The target is the DUF5615 domain-containing protein from Microgenomates group.

Target sequence: MSPHQDRFKLLLDEMLPKRDKFPILNKLHNLKHIVHDVKGSGLKDEDVVLLAKKQKRILISKNDKHMIDLCNINKVQLICITETMREEEIDKKIVAMLSRRLPNKSIFKISHSPRK

Starting nanobody, with residues numbered sequentially along the chain: QVKLEESGGGSVQAGGSLRLSCAASGHTFRDYIMGWFRQVPGKEREGVARIDTGDGETWYADSVRDRFTISQDNAKNTVYLQMNSLKLEDTAIYYCTLLDIGGDGDIGVLRVWGQGTQVTVSS

Predicted complex (target, then binder):
């Protein structure tokens, strides 16, 4: 799969680090952070989801039932970080996910690989 | 600076109708989403209805679906909430709100709230 076929628009939620902590993702895709790039400090989850919808961005957020429900209701694609992960691991796993054909669903979960 | 001017609230008997209006004036950044939240004292505000003024897409809370209709008049920068078949539980302060969202190249988001209007439904 060529990494140059698709360039996605992505939005990092307030609880995640700035986009410069995800250098590969930021280089390959249009990555924005709700606070640092959009100046949306203090927005409610509903507003963040509506912003992602209007700008046609895939939202990246930590696992939160409220956020998942909002994204389903509003038909916004969400990448959930389901556990604490290092920034480098988040970067690599999301890049790998986006280099493949995405299934037709709204919610994608990223977590540590289980160990045997 | 964007201002929201609300009208149309008041008292009505259950089963009755009211129409709320909300006019936006001033500069906005771009396309926006307008709508209403409502609040019963002591509780959090909850979304009622909204419309994307760019493409006309609407959303309704389940509690008001099929009874309330949101619409827009873009020539007047005004949205309307037609509230039919009103129930006692629709009693609340209704706040018009506008979410002004920049495009890909714009950095900025603005949420604006109206002053609120009381809707009281009695039996």
């Amino acid at each position: 799969m060529s990494p140059h076929q698709d360039r996605f628009k992505l939005l990092l939620d307030e609880m995640l680090p700035k986009r410069d902590k995800f250098p590969i993702l930021n280089k390959l895709h249009n990555l924005k952070h709700i606070v640092h790039d959009v100046k949306g400090s203090g927005l409610k989850d509903e507003d963040v989801v509506l912003l992602a919808k209007k700008q046609k961005r895939i939202l990246i957020s930590k696992n939160d039932k409220h956020m998942i429900d909002l994204c389903n209701i509003n038909k916004v694609q969400l990448i959930c970080i389901t556990e604490t992960m290092r920034e480098e691991e988040i970067d690599k796993k999301i890049v790998a996910m986006l280099s493949r054909r995405l299934p037709n669903k709204s919610i994608f979960k990223i977590s540590h690989s289980p160990r045997k | 600076q964007v201002k929201l001017e609300e009208s149309g609230g008041g008292s009505v008997q259950a089963g009755g109708s009211l129409r709320l209006s909300c006019a936006a004036s001033g500069h906005t950044f771009r396309d926006y989403i307008m709508g209403w939240f409502r609040q019963v004292p002591g509780k959090e505000r909850e979304g009622v209805a909204r419309i994307d003024t760019g493409d006309g897409e609407t959303w309704y809370a389940d509690s008001v679906r099929d009874r309330f209709t949101i619409s827009q008049d873009n020539a007047k920068n005004t949205v309307y909430l037609q509230m039919n078949s009103l129930k006692l539980e629709d009693t609340a302060i209704y706040y018009c709100t506008l979410l002004d969202i920049g495009g890909d190249g714009d950095i900025g988001v603005l949420r604006v709230w109206g002053q609120g209007t009381q809707v009281t439904v009695s039996s």

Everything that follows, the structures as well as the shifts in binding, is what a computational model predicts; none of it has been observed in an experiment.

## Candidate 1: glycine 108 to valine

The first edit changes glycine 108 to valine, in the nanobody's third binding loop, CDR3. It is predicted to be strongly beneficial, and the valine version becomes the current lead.

The old glycine has no side chain and only grazes the target's Val38. The new valine does little more itself, lightly touching the target's Lys39. The larger changes are next door. The binder's Ile107 now pairs backbone to backbone with Lys39, and Gly105 gains a backbone hydrogen bond to the target's Lys32. The backbone bond to the target's Gln55 passes from the binder's Gly102 to Gly103. A likely reason is that valine is less flexible than glycine and helps hold the loop in a shape that suits these backbone contacts.

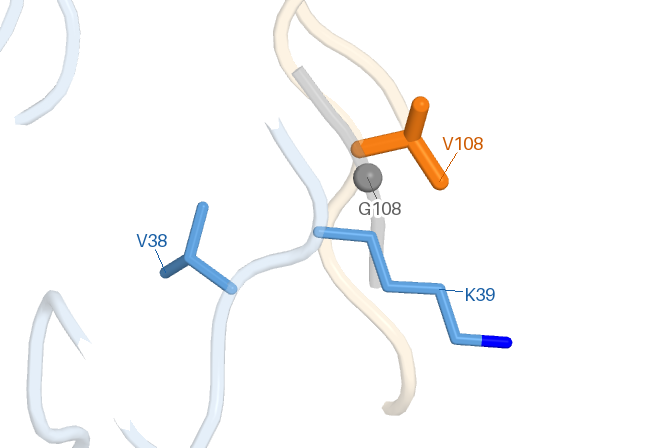
Close-up of glycine 108 to valine near the target's Val38 and Lys39, with the old side chain in gray, the new one in orange and the target's residues in blue. In every panel, a dashed line is a polar contact in that particular model; only those that persist from model to model count as bonds in the text.

## Candidate 2: isoleucine 101 to valine

Next, isoleucine 101 in CDR3 becomes valine. This candidate ranks lower than the current lead, so isoleucine stays.

In the lead, Ile101 rests against the target's Leu51, Lys54 and Gln55. Valine keeps the first two, and its backbone forms a hydrogen bond to Gln55 in place of the side-chain packing there. Elsewhere, the binder's Ile33 picks up contact with Lys54, while Gly105 loses its backbone bond to Lys32. Valine is the same kind of greasy side chain but one carbon smaller, so it probably fills this spot less well.

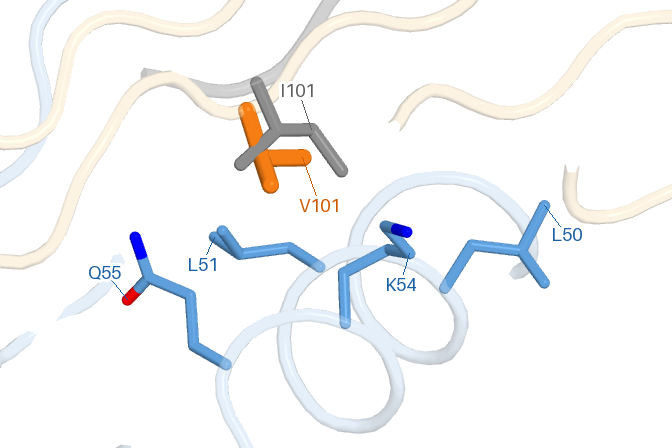
Close-up of isoleucine 101 to valine, with the target's Leu50, Leu51, Lys54 and Gln55.

## Candidate 3: arginine 111 to lysine

Now arginine 111, near the end of CDR3, is changed to lysine. The edit is predicted to be neutral, and the current lead is kept.

Arg111 forms a salt bridge with the target's Asp47. Lys111 forms one too, and also lies against that aspartate. Around it, the binder's Asp104 gains a salt bridge with the target's Lys9, and Leu99 gives up its packing on Asp47. Both side chains are long and positively charged, which probably explains why either can answer the negative charge on Asp47.

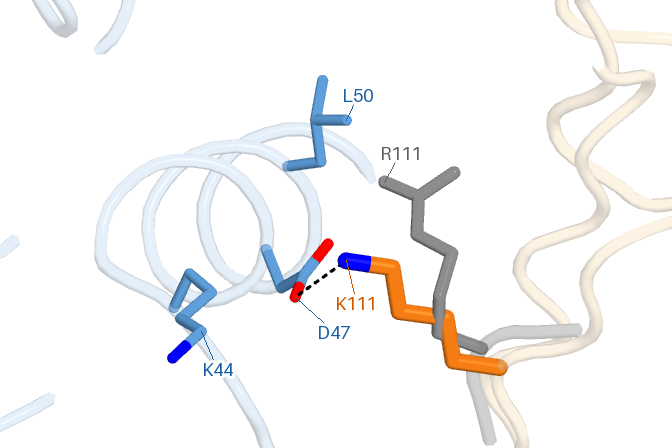
Close-up of arginine 111 to lysine, with the target's Lys44, Asp47 and Leu50.

## Candidate 4: aspartate 52 to tryptophan

The edit here replaces aspartate 52, in the second binding loop, CDR2, with tryptophan. Predicted binding is much weaker, and aspartate remains in the current lead.

Asp52 makes a salt bridge with Lys54 of the target. Tryptophan covers more surface, packing on both Lys53 and Lys54, but it carries no charge. The binder's Asp31 also trades its own salt bridge with Lys54 for a backbone hydrogen bond. The inference is that, beside a lysine, the lost negative charge costs more than the added aromatic bulk returns.

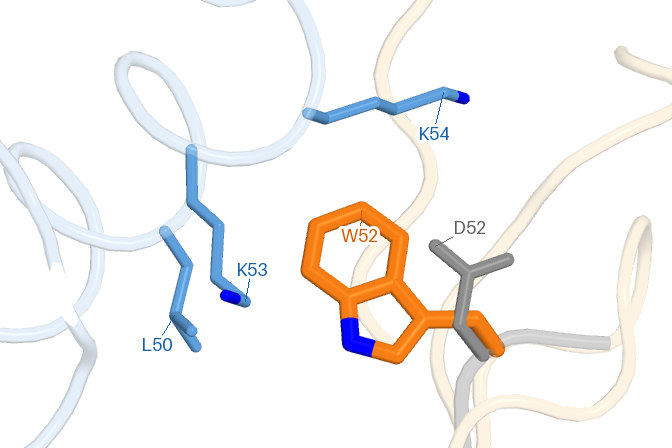
Close-up of aspartate 52 to tryptophan, with the target's Leu50, Lys53 and Lys54.

## Candidate 5: aspartate 52 to glutamine, isoleucine 107 to valine

Two edits come together: aspartate 52 to glutamine in CDR2, and isoleucine 107 to valine in CDR3. The pair is expected to hurt binding badly, and neither edit is carried forward.

Gln52 is polar but uncharged. The salt bridge with the target's Lys54 disappears, leaving only light touches on Lys53 and Lys54. Val107 keeps its backbone pairing with Lys39 and its packing on Val38, Leu51 and Gln55, but loses contact with Lys32. Leu99 also comes away from Asp47. Losing the charge at position 52 is a reasonable suspect, since tryptophan there also ranks far lower. The share owed to position 107 can't be separated out.

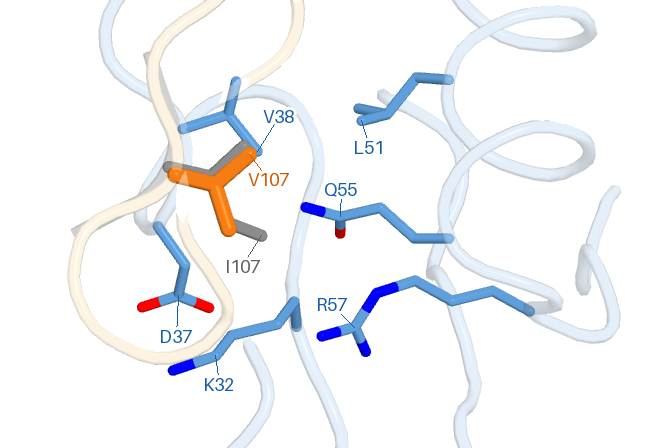
Close-up of isoleucine 107 to valine, with the target's Lys32, Asp37, Val38, Leu51, Gln55 and Arg57.

## Candidate 6: glycine 54 to aspartate, glycine 105 to aspartate

This candidate swaps two glycines for aspartates, at position 54 in CDR2 and position 105 in CDR3. The modelled interaction gets stronger, a plain gain, and both edits go into the current lead alongside valine 108.

Gly54 has no steady contact with the target, and the binder's new Asp54 only brushes the target's Lys54. Position 105 changes more. The glycine already offers a backbone hydrogen bond to Lys32; aspartate keeps that bond and adds a salt bridge to the same lysine. Nearby, the binder's Asp31 now packs on the target's Lys54, and Asp104 reaches Lys9 with a salt bridge. New negative charge facing a lysine-rich surface is the likely theme, though the pair alone doesn't show how much each aspartate contributes.

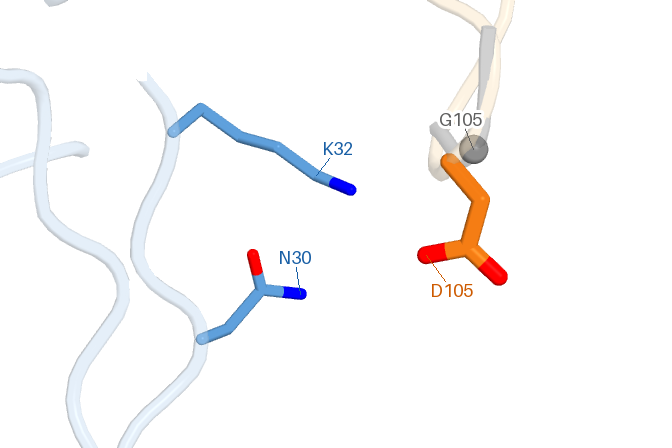
Close-up of glycine 105 to aspartate, with the target's Asn30 and Lys32.

## Candidate 7: isoleucine 101 to valine

The valine edit at position 101 returns, this time on the new lead. Again the candidate ranks lower, and isoleucine is retained.

Here the contacts don't account for the drop. Ile101 packs on the target's Leu51 and Lys54; Val101 keeps both and adds Gln55. On paper that looks like a gain. The smaller side chain may still fill the space less completely, as suggested before, but a list of touching residues can't show that.

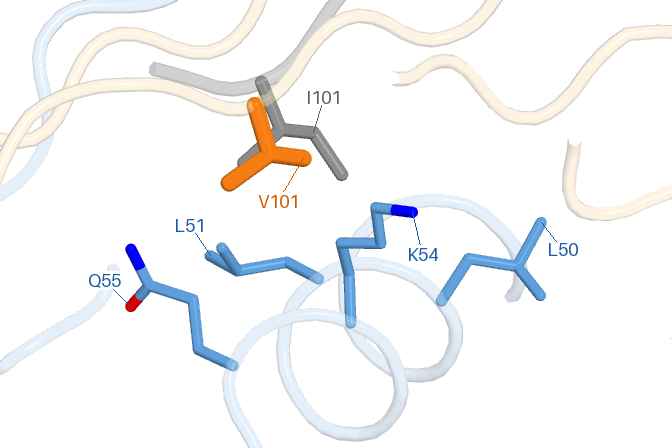
Close-up of isoleucine 101 to valine on the newer lead, with the target's Leu50, Leu51, Lys54 and Gln55.

## Candidate 8: isoleucine 101 to valine, glycine 103 to threonine

Valine 101 now comes with a second CDR3 edit, glycine 103 to threonine. Together they are predicted to be deleterious, and the current lead is unchanged.

Val101 again touches Leu51, Lys54 and Gln55. Thr103 keeps the backbone hydrogen bond to Gln55 that Gly103 makes. The losses fall on their neighbors: Asp31 leaves the target's Lys54, Leu99 leaves Asp47, and Asp105 gives up its backbone bond to Lys32. Asp104 gains packing on Lys9. Threonine's added bulk may disturb the loop, but this pair can't say which edit does the harm.

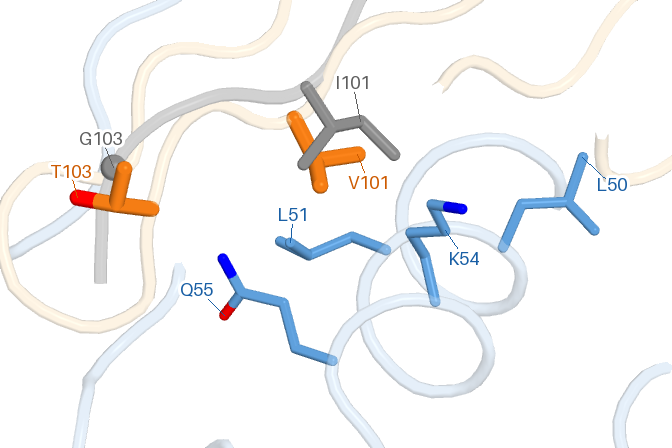
Close-up of isoleucine 101 to valine with glycine 103 to threonine, and the target's Leu50, Leu51, Lys54 and Gln55.

## Candidate 9: glycine 103 to threonine

Here glycine 103 to threonine stands alone. Predicted binding is far weaker than the lead's, so the glycine stays.

The direct contact survives, with the backbone of residue 103 still bonded to Gln55. What goes missing is the same trio as before: Asp31 on Lys54, Leu99 on Asp47, and the backbone bond from Asp105 to Lys32. It seems that a side chain at this position, where glycine has none, upsets the surroundings. Oddly, threonine alone falls further than threonine paired with valine 101, and the contacts don't explain why.

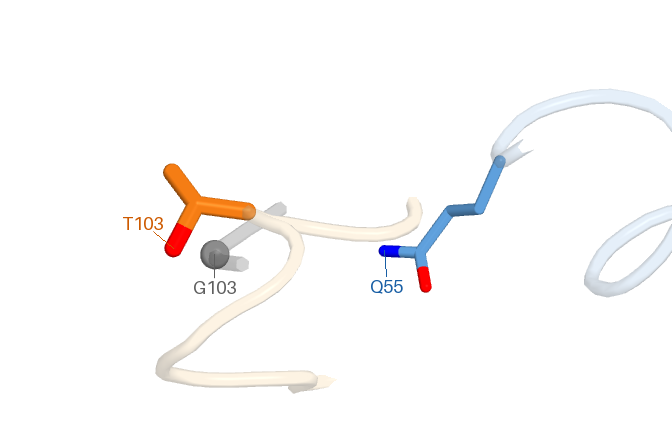
Close-up of glycine 103 to threonine, with the target's Gln55.

## Candidate 10: aspartate 31 to asparagine

Attention moves to the first binding loop, CDR1, where aspartate 31 becomes asparagine. The edit makes almost no difference to predicted binding, and the current lead stands.

Asp31 packs on the target's Lys54. Asn31, similar in size but uncharged, has no steady contact, and the binder's Arg50 loses its salt bridge with Glu46 as well. Such losses might be expected to cost something, yet the ranking hardly moves. One possible reading is that the charge at position 31 matters little while Asp52 still faces the same lysine.

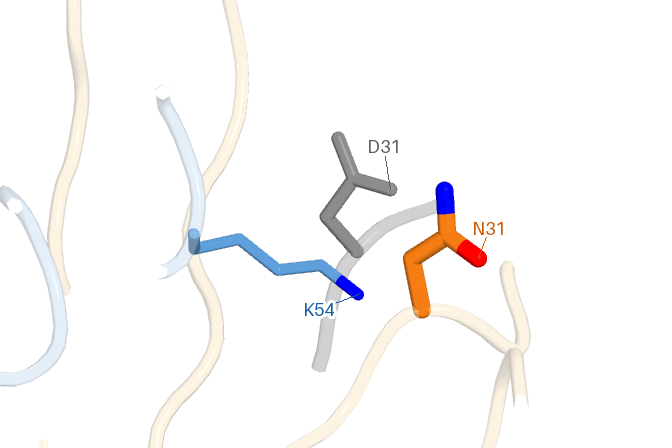
Close-up of aspartate 31 to asparagine, with the target's Lys54.

## Candidate 11: aspartate 31 to asparagine, arginine 111 to lysine

Asparagine 31 is now joined by lysine 111. The pair comes out level with the current lead, which is kept.

Asn31 makes only a light touch on Lys54 where aspartate packs. Lys111 holds the salt bridge with the target's Asp47 and packs against it, as it does on the earlier lead. Each edit is neutral by itself, and nothing suggests that they interfere with one another. Keeping the positive charge at 111 is the probable reason that end of the interface is undisturbed.

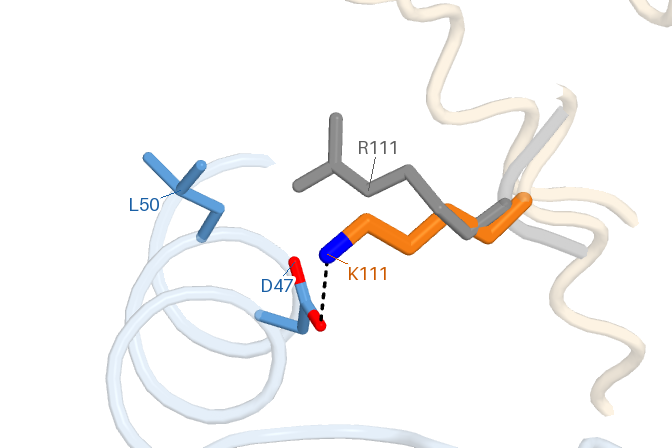
Close-up of arginine 111 to lysine, with the target's Asp47 and Leu50.

## Candidate 12: aspartate 31 to asparagine, glycine 103 to threonine

This time asparagine 31 is combined with threonine 103. The candidate ranks far lower, and neither edit is adopted.

Asn31 lightly touches Lys54, and Thr103 keeps its backbone bond to Gln55. Gly102 adds another backbone bond to Gln55, and Asp106 gains a salt bridge with Lys39. Against that, Arg50 loses Glu46, Leu99 loses Asp47, and Asp105 loses its backbone bond to Lys32. Since asparagine 31 is neutral alone and threonine 103 is strongly harmful alone, the threonine is the likelier cause.

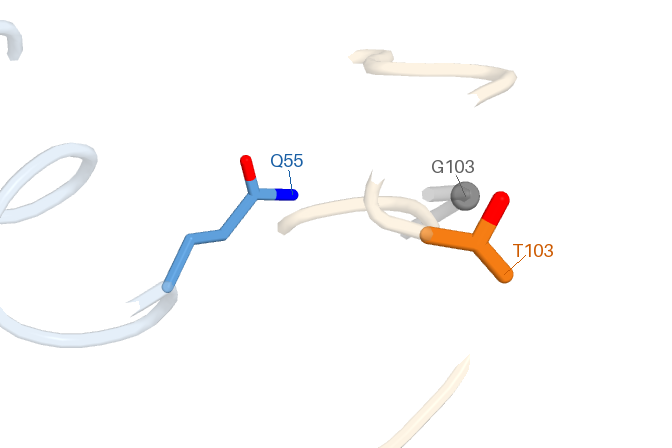
Close-up of glycine 103 to threonine, with the target's Gln55.

## Candidate 13: arginine 50 to methionine, glycine 103 to threonine

Threonine 103 appears again, now with arginine 50 in CDR2 changed to methionine. The modelled interaction gets much weaker, and the current lead holds.

Arg50 is a busy residue: it forms a salt bridge with the target's Glu46, packs on Leu50 and hydrogen-bonds to Asn74. Met50 has no steady contact at all. The binder's Trp59 partly fills in, reaching Lys53 and Asn74, while the three losses seen with threonine 103 alone recur. Methionine cannot replace arginine's charge, which may add to the damage, but threonine alone is already enough for a large drop.

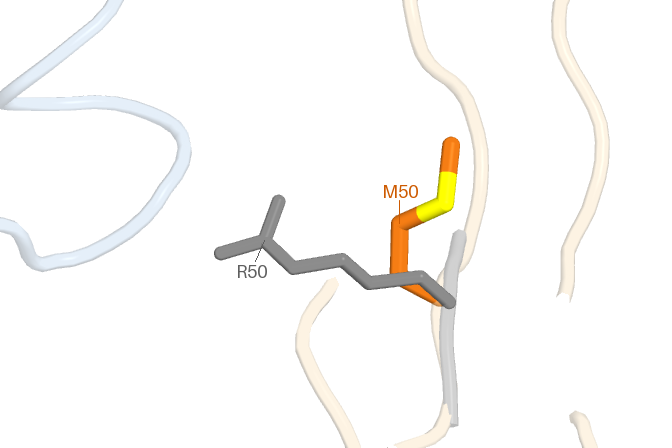
Close-up of arginine 50 to methionine, with the old binder laid onto the new pose and no target residue near enough to be drawn.

## Candidate 14: tryptophan 59 to tyrosine

In CDR2, tryptophan 59 becomes tyrosine. The edit is predicted to be neutral, and tryptophan stays in the lead.

Trp59 only skims the target's Ile73, whereas Tyr59 packs against it. Both are large aromatic side chains able to lie against a greasy neighbor, so it is plausible that one stands in for the other. The closer contact brings no clear predicted advantage.

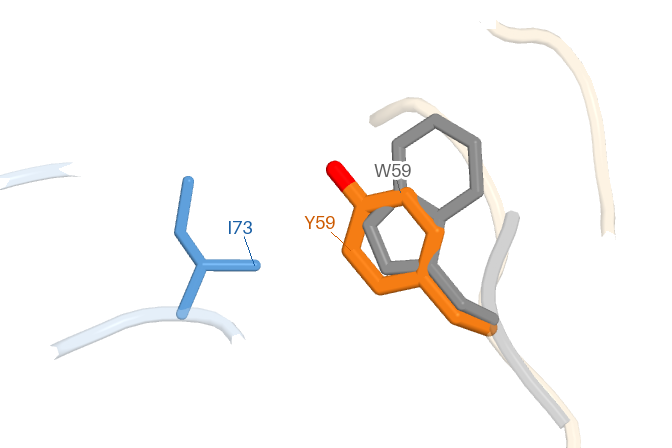
Close-up of tryptophan 59 to tyrosine, with the target's Ile73.

## Candidate 15: aspartate 31 to asparagine, arginine 50 to methionine

Methionine 50 is now paired with asparagine 31. Predicted binding is far weaker, and arginine 50 remains.

Asn31 still packs on Lys54, so little changes there. Met50, once more, has no steady contact, and the links to the target's Glu46, Leu50 and Asn74 all go. Because asparagine 31 is neutral alone, most of the loss probably traces to position 50, where an uncharged side chain cannot answer Glu46.

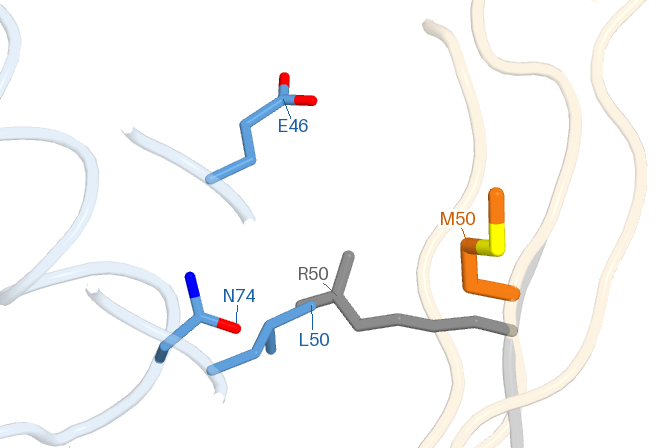
Close-up of arginine 50 to methionine, with the target's Glu46, Leu50 and Asn74.

## Candidate 16: arginine 50 to glutamate, aspartate 54 to glycine

Arginine 50 becomes glutamate, and the binder's aspartate 54 goes back to glycine. The pair is expected to hurt binding severely, and the lead is unchanged.

The model doesn't settle on a reliable placement for this candidate, so its new contacts can't be read. What it stands to lose is clear: Arg50's links to Glu46, Leu50 and Asn74, and the faint touch of Asp54 on the target's Lys54. Glutamate would set a negative charge near the negative Glu46, a likely source of repulsion, although the glycine edit is not tested separately.

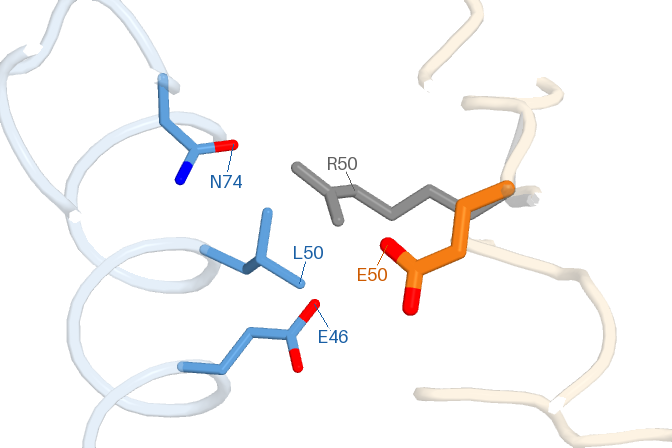
Close-up of arginine 50 to glutamate, with the variant laid onto the earlier design's pose beside the target's Glu46, Leu50 and Asn74.

## Candidate 17: aspartate 105 to glycine

The edit takes aspartate 105 back to glycine while leaving aspartate 54 in place. The candidate ranks lower than the current lead, so aspartate 105 is kept.

Gly105 retains the backbone hydrogen bond to the target's Lys32 but loses the salt bridge, and Leu99 drops its packing on Asp47. This isolates position 105: its negative charge, facing a lysine, appears to earn part of the gain seen when the two aspartates arrive together.

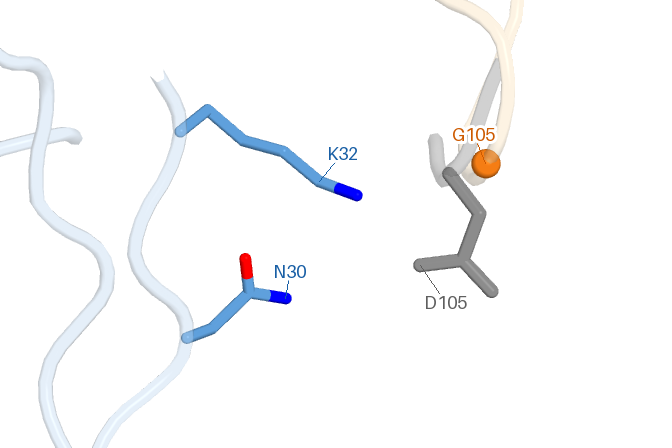
Close-up of aspartate 105 to glycine, with the target's Asn30 and Lys32.

## What this target wants from a binder

The best design overall is candidate 6, which differs from the start by aspartate 54, aspartate 105 and valine 108. It is predicted to bind far more strongly than the starting nanobody.

Final sequence: QVKLEESGGGSVQAGGSLRLSCAASGHTFRDYIMGWFRQVPGKEREGVARIDTDDGETWYADSVRDRFTISQDNAKNTVYLQMNSLKLEDTAIYYCTLLDIGGDDDIVVLRVWGQGTQVTVSS

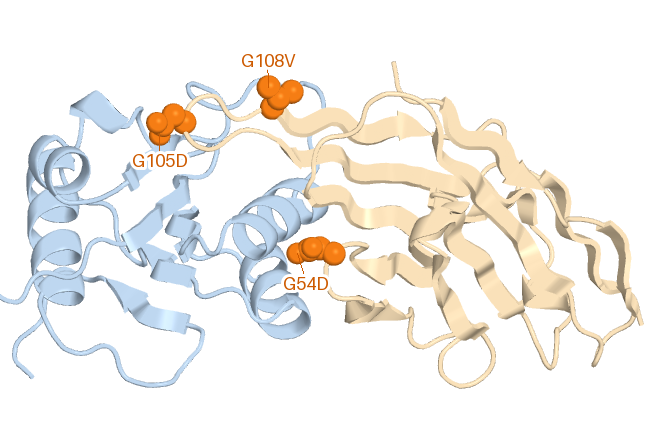
The whole final complex, with the target in pale blue, the binder in pale orange and the side chains that differ from the start shown as orange spheres.

The predictions favor a binder that matches charge around a greasy center. Toward the target's lysines, they favor acids: Asp52 facing Lys54, and Asp105 facing Lys32. Tryptophan at 52 ranks far lower, and so does glutamine, though glutamine is only seen alongside another edit. Asp31 is more forgiving, since asparagine does about as well. Asp54 arrives with a winning pair, but its own value remains open.

Toward the target's acids, they favor positive charge. At position 111, facing Asp47, arginine and lysine serve equally. Arginine 50, which reaches Glu46, Leu50 and Asn74, looks much harder to replace: methionine and glutamate both come with large predicted losses, though always in company with another edit.

In the middle, the binder's Ile33, Leu99, Ile101, Ile107 and Val109 meet a greasy patch that includes Leu50 and Leu51. Isoleucine is favored over valine at 101; the others are not tested alone. An aromatic residue suits position 59, whether tryptophan or tyrosine.

Finally, the shape of CDR3 seems to matter as much as its contacts. Valine is strongly favored over glycine at 108, yet glycine is strongly favored over threonine at 103, even though the backbone bond to Gln55 survives the change. So the things to avoid are removing an acid that faces a lysine, giving up the arginine at 50, and adding bulk at 103.